An arginine sits on an exposed β-strand of the target, an HK97 gp10 family phage protein from Bacillales, facing the spot where a 67-residue minibinder lays a strand of its own. The binder's two helices rest against the target's helices, and a long binder loop crosses the target's sheet.

Target sequence: MSIQMNGLTDFQRDLFDVATKDLPNEAPKLMRKIGSKARTTVAKKARSLVKKKTGNYHKKWKRGKVFVGYHGELVARVYNSSPHAHLVEDGHWMVDHEGNKTGDFVHGKKPLDKGMREFESSGDAEKETVKWLDELLRKKKL

Starting binder sequence: MTRREAIIQAMKNYLEALGRLKLEEAYGDKPTPEDLPVNNPPGKEEFEKKAVEQLKKELKEVFEKYQ

Predicted starting complex, target first:
Amino acid sequence: MSIQMNGLTDFQRDLFDVATKDLPNEAPKLMRKIGSKARTTVAKKARSLVKKKTGNYHKKWKRGKVFVGYHGELVARVYNSSPHAHLVEDGHWMVDHEGNKTGDFVHGKKPLDKGMREFESSGDAEKETVKWLDELLRKKKL
Amino acid sequence: MTRREAIIQAMKNYLEALGRLKLEEAYGDKPTPEDLPVNNPPGKEEFEKKAVEQLKKELKEVFEKYQ
Repeated sequence: MSIQMNGLTDFQRDLFDVATKDLPNEAPKLMRKIGSKARTTVAKKARSLVKKKTGNYHKKWKRGKVFVGYHGELVARVYNSSPHAHLVEDGHWMVDHEGNKTGDFVHGKKPLDKGMREFESSGDAEKETVKWLDELLRKKKL
Repeated sequence: MTRREAIIQAMKNYLEALGRLKLEEAYGDKPTPEDLPVNNPPGKEEFEKKAVEQLKKELKEVFEKYQ
């Protein structure tokens, strides 16, 4: 059986309208929620892996503004805004005031990578998406 | 699986196809690139049309399978 929009019941038409009209407008809200949950997971992972006396590094985990990527995807970024966050992530050489290497390589702790993998394996993004879609349909009395 | 759950799965697939939800790692001060293309990439209209047609197909299958 082929699908024709003209042949749908009122329920099917209303559902399709929500999906094609409301969902694109509301999807950035979902992505902001998912990104914020990912940021929280990463920040917690970082506190277990990285010691910082001031804690300013640990306070600088951010979820970036949601944007549309080149291929039409909705993107949120999780990052740490500290100037040296990449050194914590990937490691660095000990250097003197002239820039000469003076000691061992300090291995990176990779809190962003490890935290993002933990979030991805948790299923939390999928659970939030399903819950959010159900709530959207209920709001539209579907 | 219930019909409602199947409907939600179809809408989830559509959302993923239409605007694929992507988490990215970024370093430094790259929260939202100011110099990236605007929301209308080349071929967006045709891409969205294809995603809508796939949603129609999946919903039809759901309604045929679940009553």

Every structure and outcome here is computed, not measured in an assay. Each variant is compared with the working design, the best binder up to that point.

## Variant 1: E24K

After E24K, the binder is predicted to hold the target more tightly than the starting design does. Strand position 24 gives up its salt bridge to the target's arginine, R77, but keeps its contact with target V75 and its backbone hydrogen bonds to A76 and V78. The backbone of binder K30 now bonds to R77, and both binder helices gain hydrophobic contacts, which may outweigh the lost charge pair. E24K is kept.

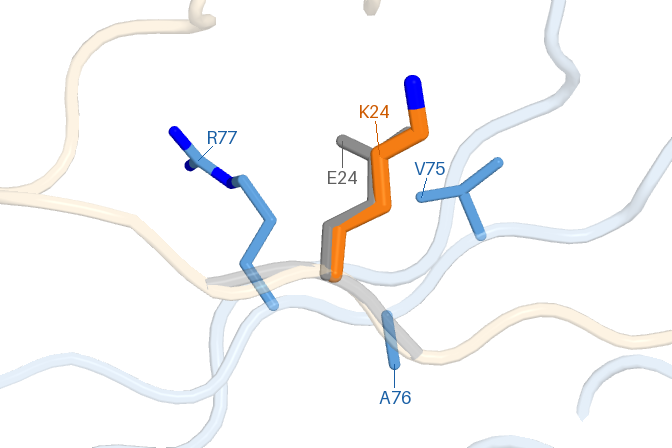
E24K, with the old side chain in gray, the new one in orange, and target V75, A76 and R77 in blue. Each close-up shows one of several predicted models, with close polar atoms joined by dashes; the discussion ignores those that don't recur across predictions.

## Variant 2: G28S+F47R

With G28S+F47R included, the binder is expected to outbind the working design. Loop residue S28 only grazes target Y79. In the second helix, F47 has no stable partner, whereas R47 just reaches target H71 and G72. Such faint contacts do not explain the gain. Both substitutions carry forward.

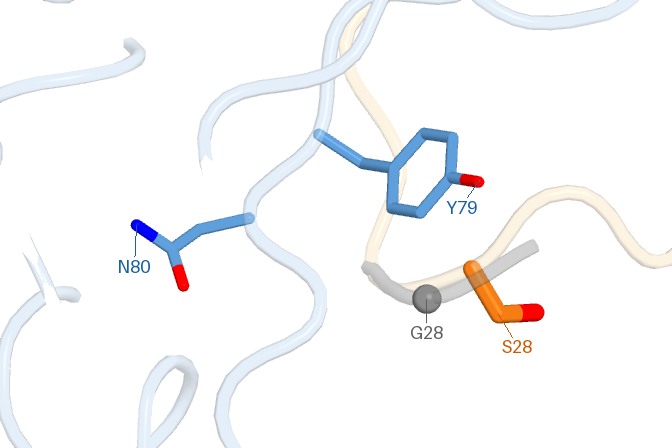
G28S beside target Y79 and N80.

## Variant 3: L55K

For L55K, predicted binding is much lower. Binder L55, in the second helix, rests against the ring of target F16, while lysine finds no lasting contact. A charged side chain is probably a poor replacement on this hydrophobic surface. Binder Y14 and the long loop also lose contacts, and L55 stays.

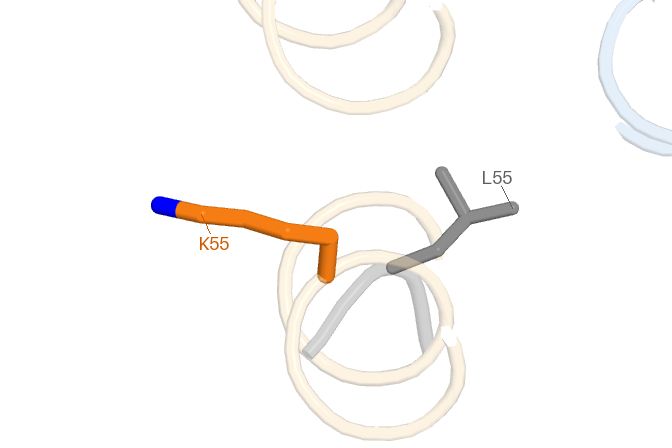
L55K, with the old binder laid onto the new pose and no target residue near enough to draw.

## Variant 4: I8F+S28Y+P31E

Here I8F+S28Y+P31E sharply lowers predicted binding. In the first helix, F8 keeps isoleucine's contacts with target V130, L133 and D134 and adds L137, but binder K12 and L15 lose contacts farther along. The ring may be wedging the helix out of place. In the loop, Y28 only skims the target and E31 has no steady partner. The loss cannot be assigned to one substitution, and none is kept.

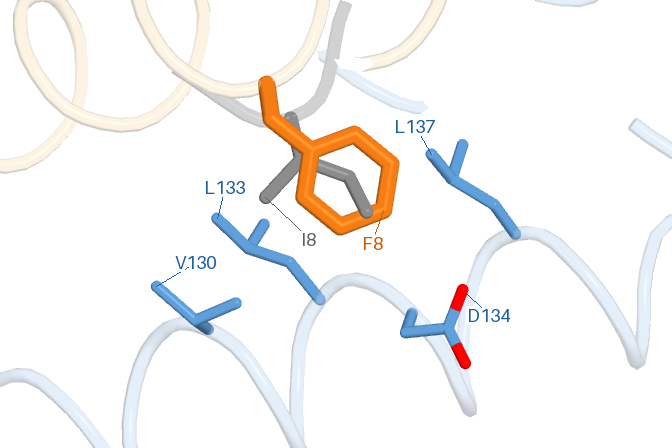
I8F against target V130, L133, D134 and L137.

## Variant 5: M11L

After M11L, the modelled binder holds on about as tightly as the working design. This first-helix position still touches target L133 and L137, and trades target A19 for target L23. Another hydrophobic side chain of similar size appears to serve equally well. The working design retains M11.

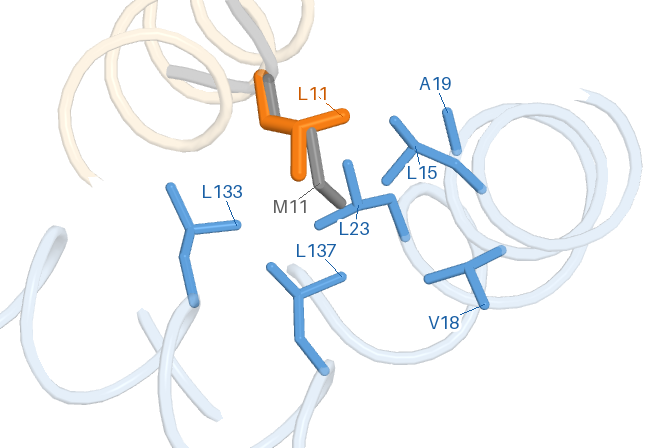
M11L among target A19, L23, L133 and L137.

## Variant 6: G19A+D35E

With G19A+D35E in place, the binder is expected to track the working design closely. Just before the binder's strand, alanine gains packing and a backbone hydrogen bond with target L74. Loop residue E35 keeps aspartate's contact with target F67 and adds a salt bridge to R77. The extra contacts bring no clear benefit, and neither substitution is adopted.

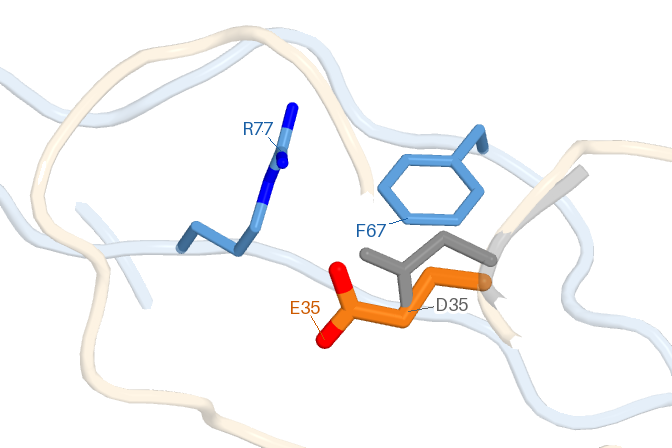
D35E with target F67 and R77.

## Variant 7: Y14E+K24Q+A26T

For Y14E+K24Q+A26T, computed binding is far lower. Binder Q24 and T26 preserve the strand pairing and add, respectively, a hydrogen bond to target R77 and a contact with target Y79. In the first helix, however, Y14 covers target A19, T20 and L23, a patch that glutamate hardly reaches. Exchanging a ring for a charge on this largely nonpolar surface is a plausible cause, though it is not isolated. The set is dropped.

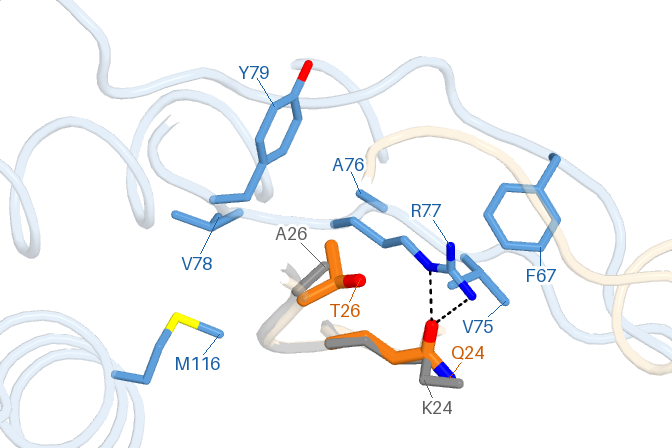
K24Q+A26T along the target strand from V75 to Y79.

## Variant 8: D29N+K30R

Here D29N+K30R keeps predicted binding steady. Both loop positions lose their backbone hydrogen bonds to target R77, while N29 stays against target Y79. Those bonds seem to matter little, which weakens the case for the K30 bond as the explanation of variant 1. The working design is unchanged.

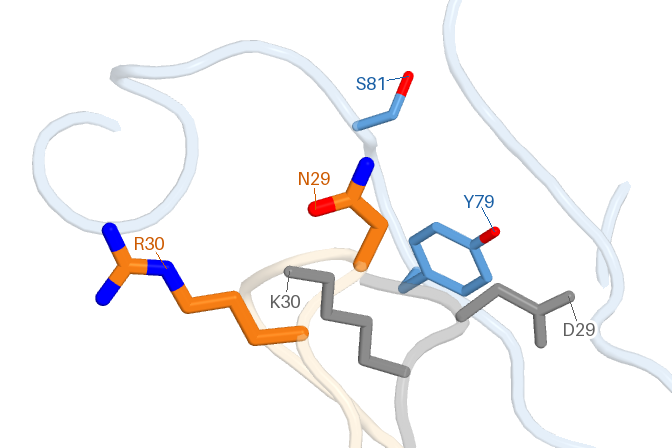
D29N+K30R near target Y79 and S81, with the old binder laid onto the new pose.

## Variant 9: R4K+I8T+L55F

After R4K+I8T+L55F, the binder is predicted to hold on more loosely than the working design. Binder R4 forms a salt bridge with target D134 and a hydrogen bond to the backbone of target L142, and the shorter lysine makes neither. T8 hydrogen-bonds to D134 but offers less hydrophobic surface than isoleucine. F55 still meets target F16 and adds A19. Weaker anchoring of the first helix may be responsible, and none of the three is kept.

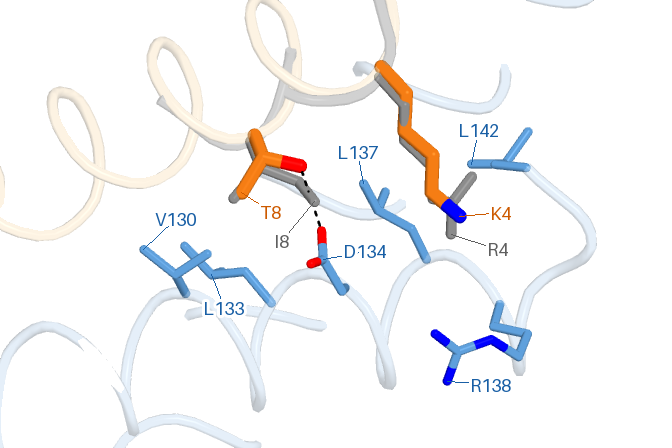
R4K+I8T facing target V130, L133, D134 and L142.

## Variant 10: I8Y

As long as I8Y is included, the binder is expected to fall far short of the working design. Tyrosine keeps isoleucine's partners, reaches target L137 and hydrogen-bonds to target D134. Yet binder I7 loses target F11, and binder L15 loses target L23. As with F8, the ring probably does not fit without shifting the helix, and this time no other substitution shares the blame. I8 stays.

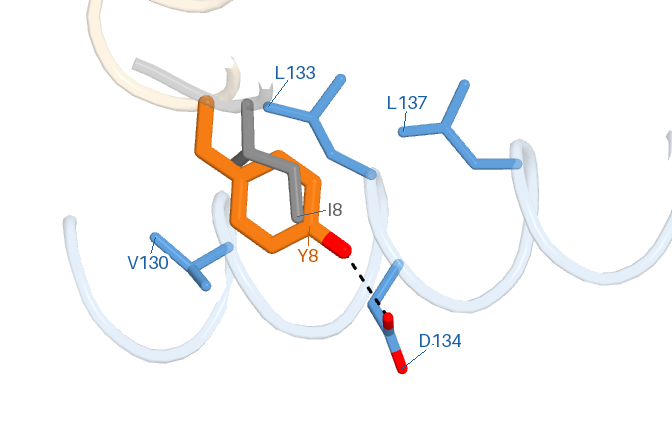
I8Y against target V130, L133, D134 and L137.

## Variant 11: L23A+R47E+F63E

For L23A+R47E+F63E, modelled binding is much lower. Binder L23 points from the strand into a pocket of target M31, I34, A38, M116 and F119, which alanine is too short to fill. In the second helix, E63 retains target Q12 but loses phenylalanine's contacts with target F11 and L15, and E47 has no stable partner. Either hydrophobic loss could be costly, and the set is discarded.

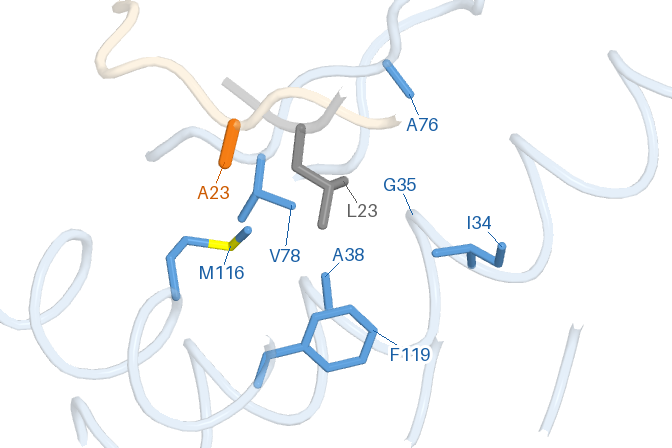
L23A among target I34, A38, M116 and F119.

## Variant 12: Y14N+L23M

Here Y14N+L23M lowers predicted binding. Binder M23 still occupies the pocket, but exchanges target I34 and F119 for G35 and A76. N14 loses nearly all of tyrosine's packing, and binder L55 slides from target F16 to A19, as it also does in variant 7. The repeat suggests that the Y14 ring helps seat the helices, although the altered pocket fit may contribute to the loss. Neither substitution is kept.

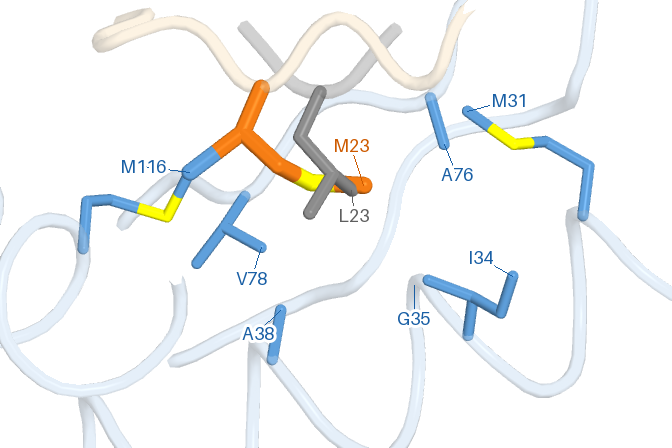
L23M among target M31, I34, G35, A38, A76 and M116.

## Variant 13: R3D+R4Y+F63L

After R3D+R4Y+F63L, the predicted hold is far looser than that of the working design. The binder cannot be placed reliably, so its new contacts are unknown. R3 only brushes target F11 to begin with, which makes the loss of R4's salt bridge to target D134, or of the F63 ring, a likelier cause. The working design stands.

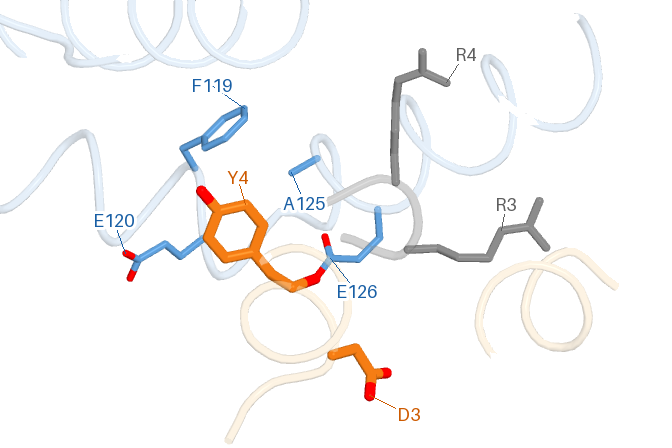
R3D+R4Y with target F119, E120, A125 and E126, the old binder laid onto the new pose.

## Variant 14: E25K+V52K

With E25K+V52K included, the binder is predicted to outbind the working design. Strand residue E25 lies near two target acids, E89 and D113. Lysine removes that likely repulsion and forms a salt bridge with D113, while still lying against target L112 and M116. In the second helix, K52 keeps valine's contact with target F16 and adds T20. Charge relief is a reasonable explanation, but the substitutions are not separated. Both enter the working design.

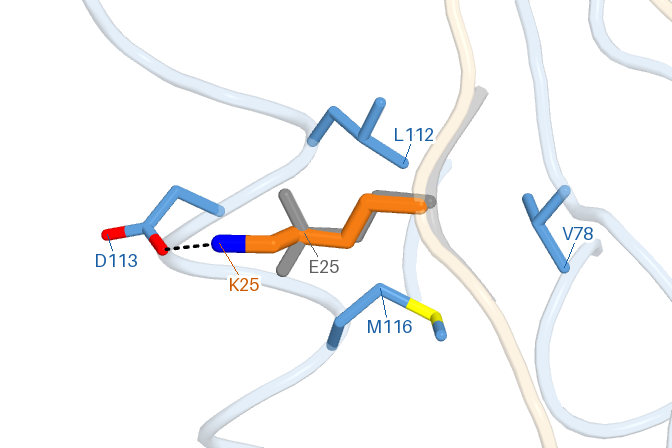
E25K with target V78, L112, D113 and M116.

## Variant 15: R3W+M11I+S28N

For R3W+M11I+S28N, computed binding is steady. Binder I11 meets the same target residues as methionine, A19, L133 and L137, again suggesting that this position accepts several aliphatic shapes. W3 settles against target F11, N28 remains peripheral, and binder L59 loses target L15. Nothing carries forward.

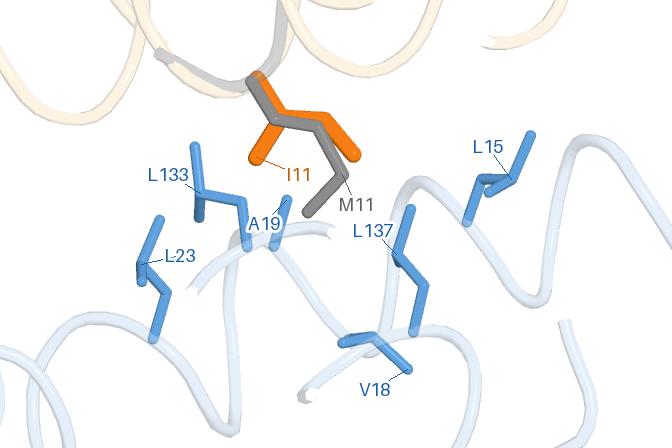
M11I among target A19, L23, L133 and L137.

## Variant 16: R20G+K25M+L36Y

Here R20G+K25M+L36Y raises predicted binding. Binder M25 gives up the salt bridge but stays in contact with target L112, D113 and M116. G20 keeps the backbone hydrogen bond to target L74, and Y36, like leucine, only skims target F67 through Y70. Methionine may suit its partly hydrophobic surroundings, or glycine may ease the turn into the strand, but the contacts do not settle the matter. All three are kept.

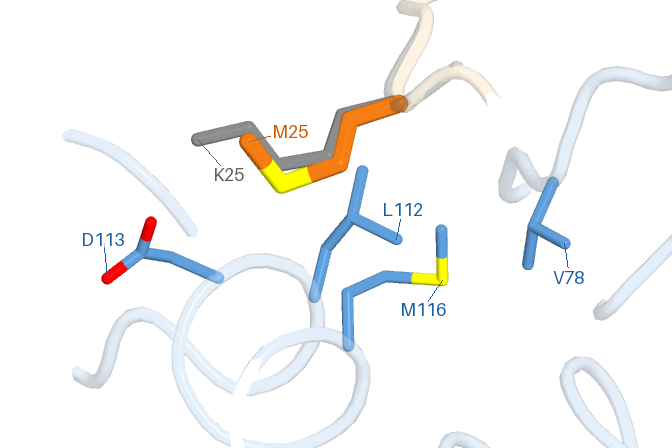
K25M with target V78, L112, D113 and M116.

## Variant 17: P41H+L55N

After P41H+L55N, the modelled binder holds on more loosely than the working design. N55 scarcely reaches target F16, echoing the contact lost with K55. H41 keeps proline's contact with target V68, loses G72 and bonds to the backbone of G69, while binder D35, P37 and V38 each lose an interaction with the sheet. Both the polar residue at 55 and a disturbed loop may contribute. The pair is dropped.

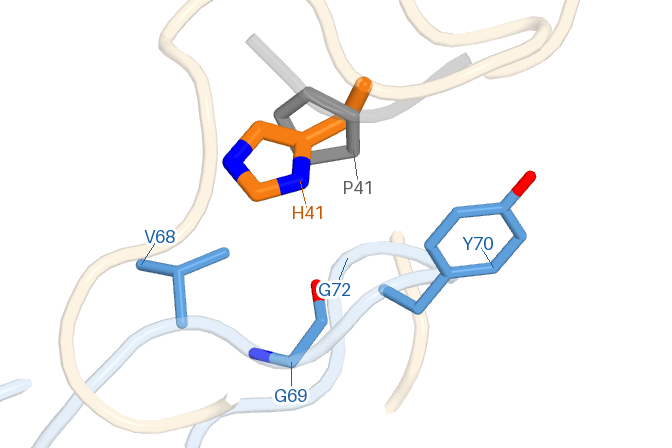
P41H beside target V68, G69, Y70 and G72.

## Variant 18: M25K+F63T

With M25K+F63T in place, the binder is expected to track the working design closely. K25 regains the salt bridge to target D113 but loses methionine's contact with M116. T63 keeps target F11 and Q12, hydrogen-bonds to Q12 and loses target L15. Each position seems to trade packing for a polar interaction, though opposing effects could also cancel. Neither is adopted.

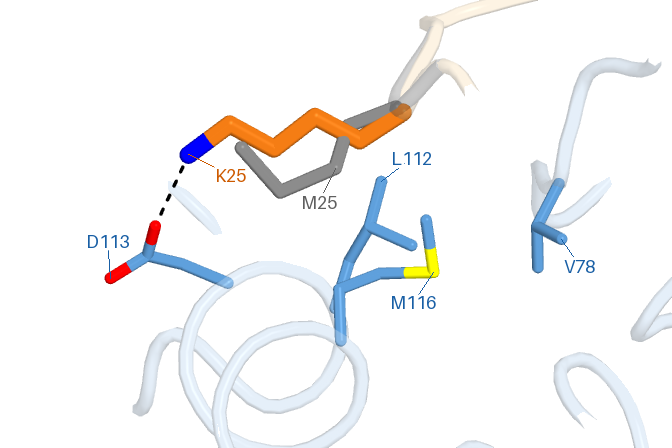
M25K with target V78, L112, D113 and M116.

## The final design

Variant 16 is the best overall, with predicted binding far above that of the start and a confidently modelled interface. It differs from the starting binder by R20G+E24K+E25M+G28S+L36Y+F47R+V52K.

Final binder sequence: MTRREAIIQAMKNYLEALGGLKLKMAYSDKPTPEDYPVNNPPGKEEREKKAKEQLKKELKEVFEKYQ

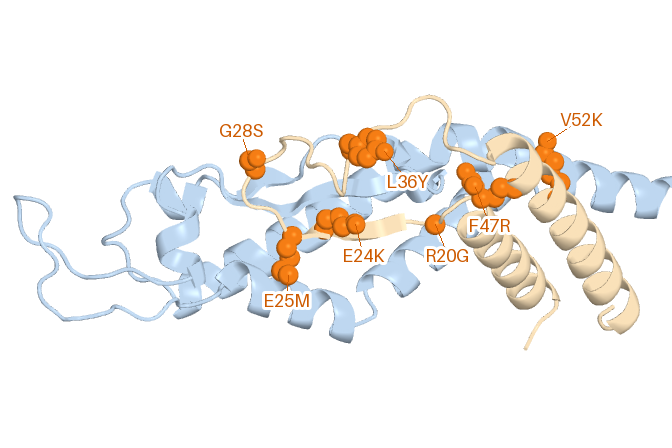
The final complex, with the target in pale blue, the binder in pale orange and the side chains that differ from the start as orange spheres.

## What the target wants

The predictions favor a binder strand that pairs with the backbone of target L74, A76 and V78, and places binder L23 in the pocket around target M31, I34 and M116. Alanine and methionine at 23 appear only in losing combinations. At binder 24, lysine is favored over glutamate despite the nearby target R77. At binder 25, designs with methionine or lysine do better than those with glutamate, so an acid facing target D113 is best avoided.

On the helices, the clearest preferences are isoleucine over an aromatic ring at binder 8, and leucine over a charged or polar residue at binder 55, facing target F16. Binder 11 accepts methionine, leucine or isoleucine. Combined substitutions suggest, less firmly, keeping binder R4 for target D134 and binder Y14 for target A19 and T20. At binder 63, phenylalanine suits target F11 and L15 and threonine appears tolerable, while glutamate and leucine occur only in far weaker combinations.

The binder loop around positions 29, 30 and 35 tolerates conservative changes, and gaining or losing bonds to target R77 there makes little computed difference. Overall, the predictions favor an intact strand pairing and hydrophobic side chains sized to their sites over added bulk or extra polar contacts.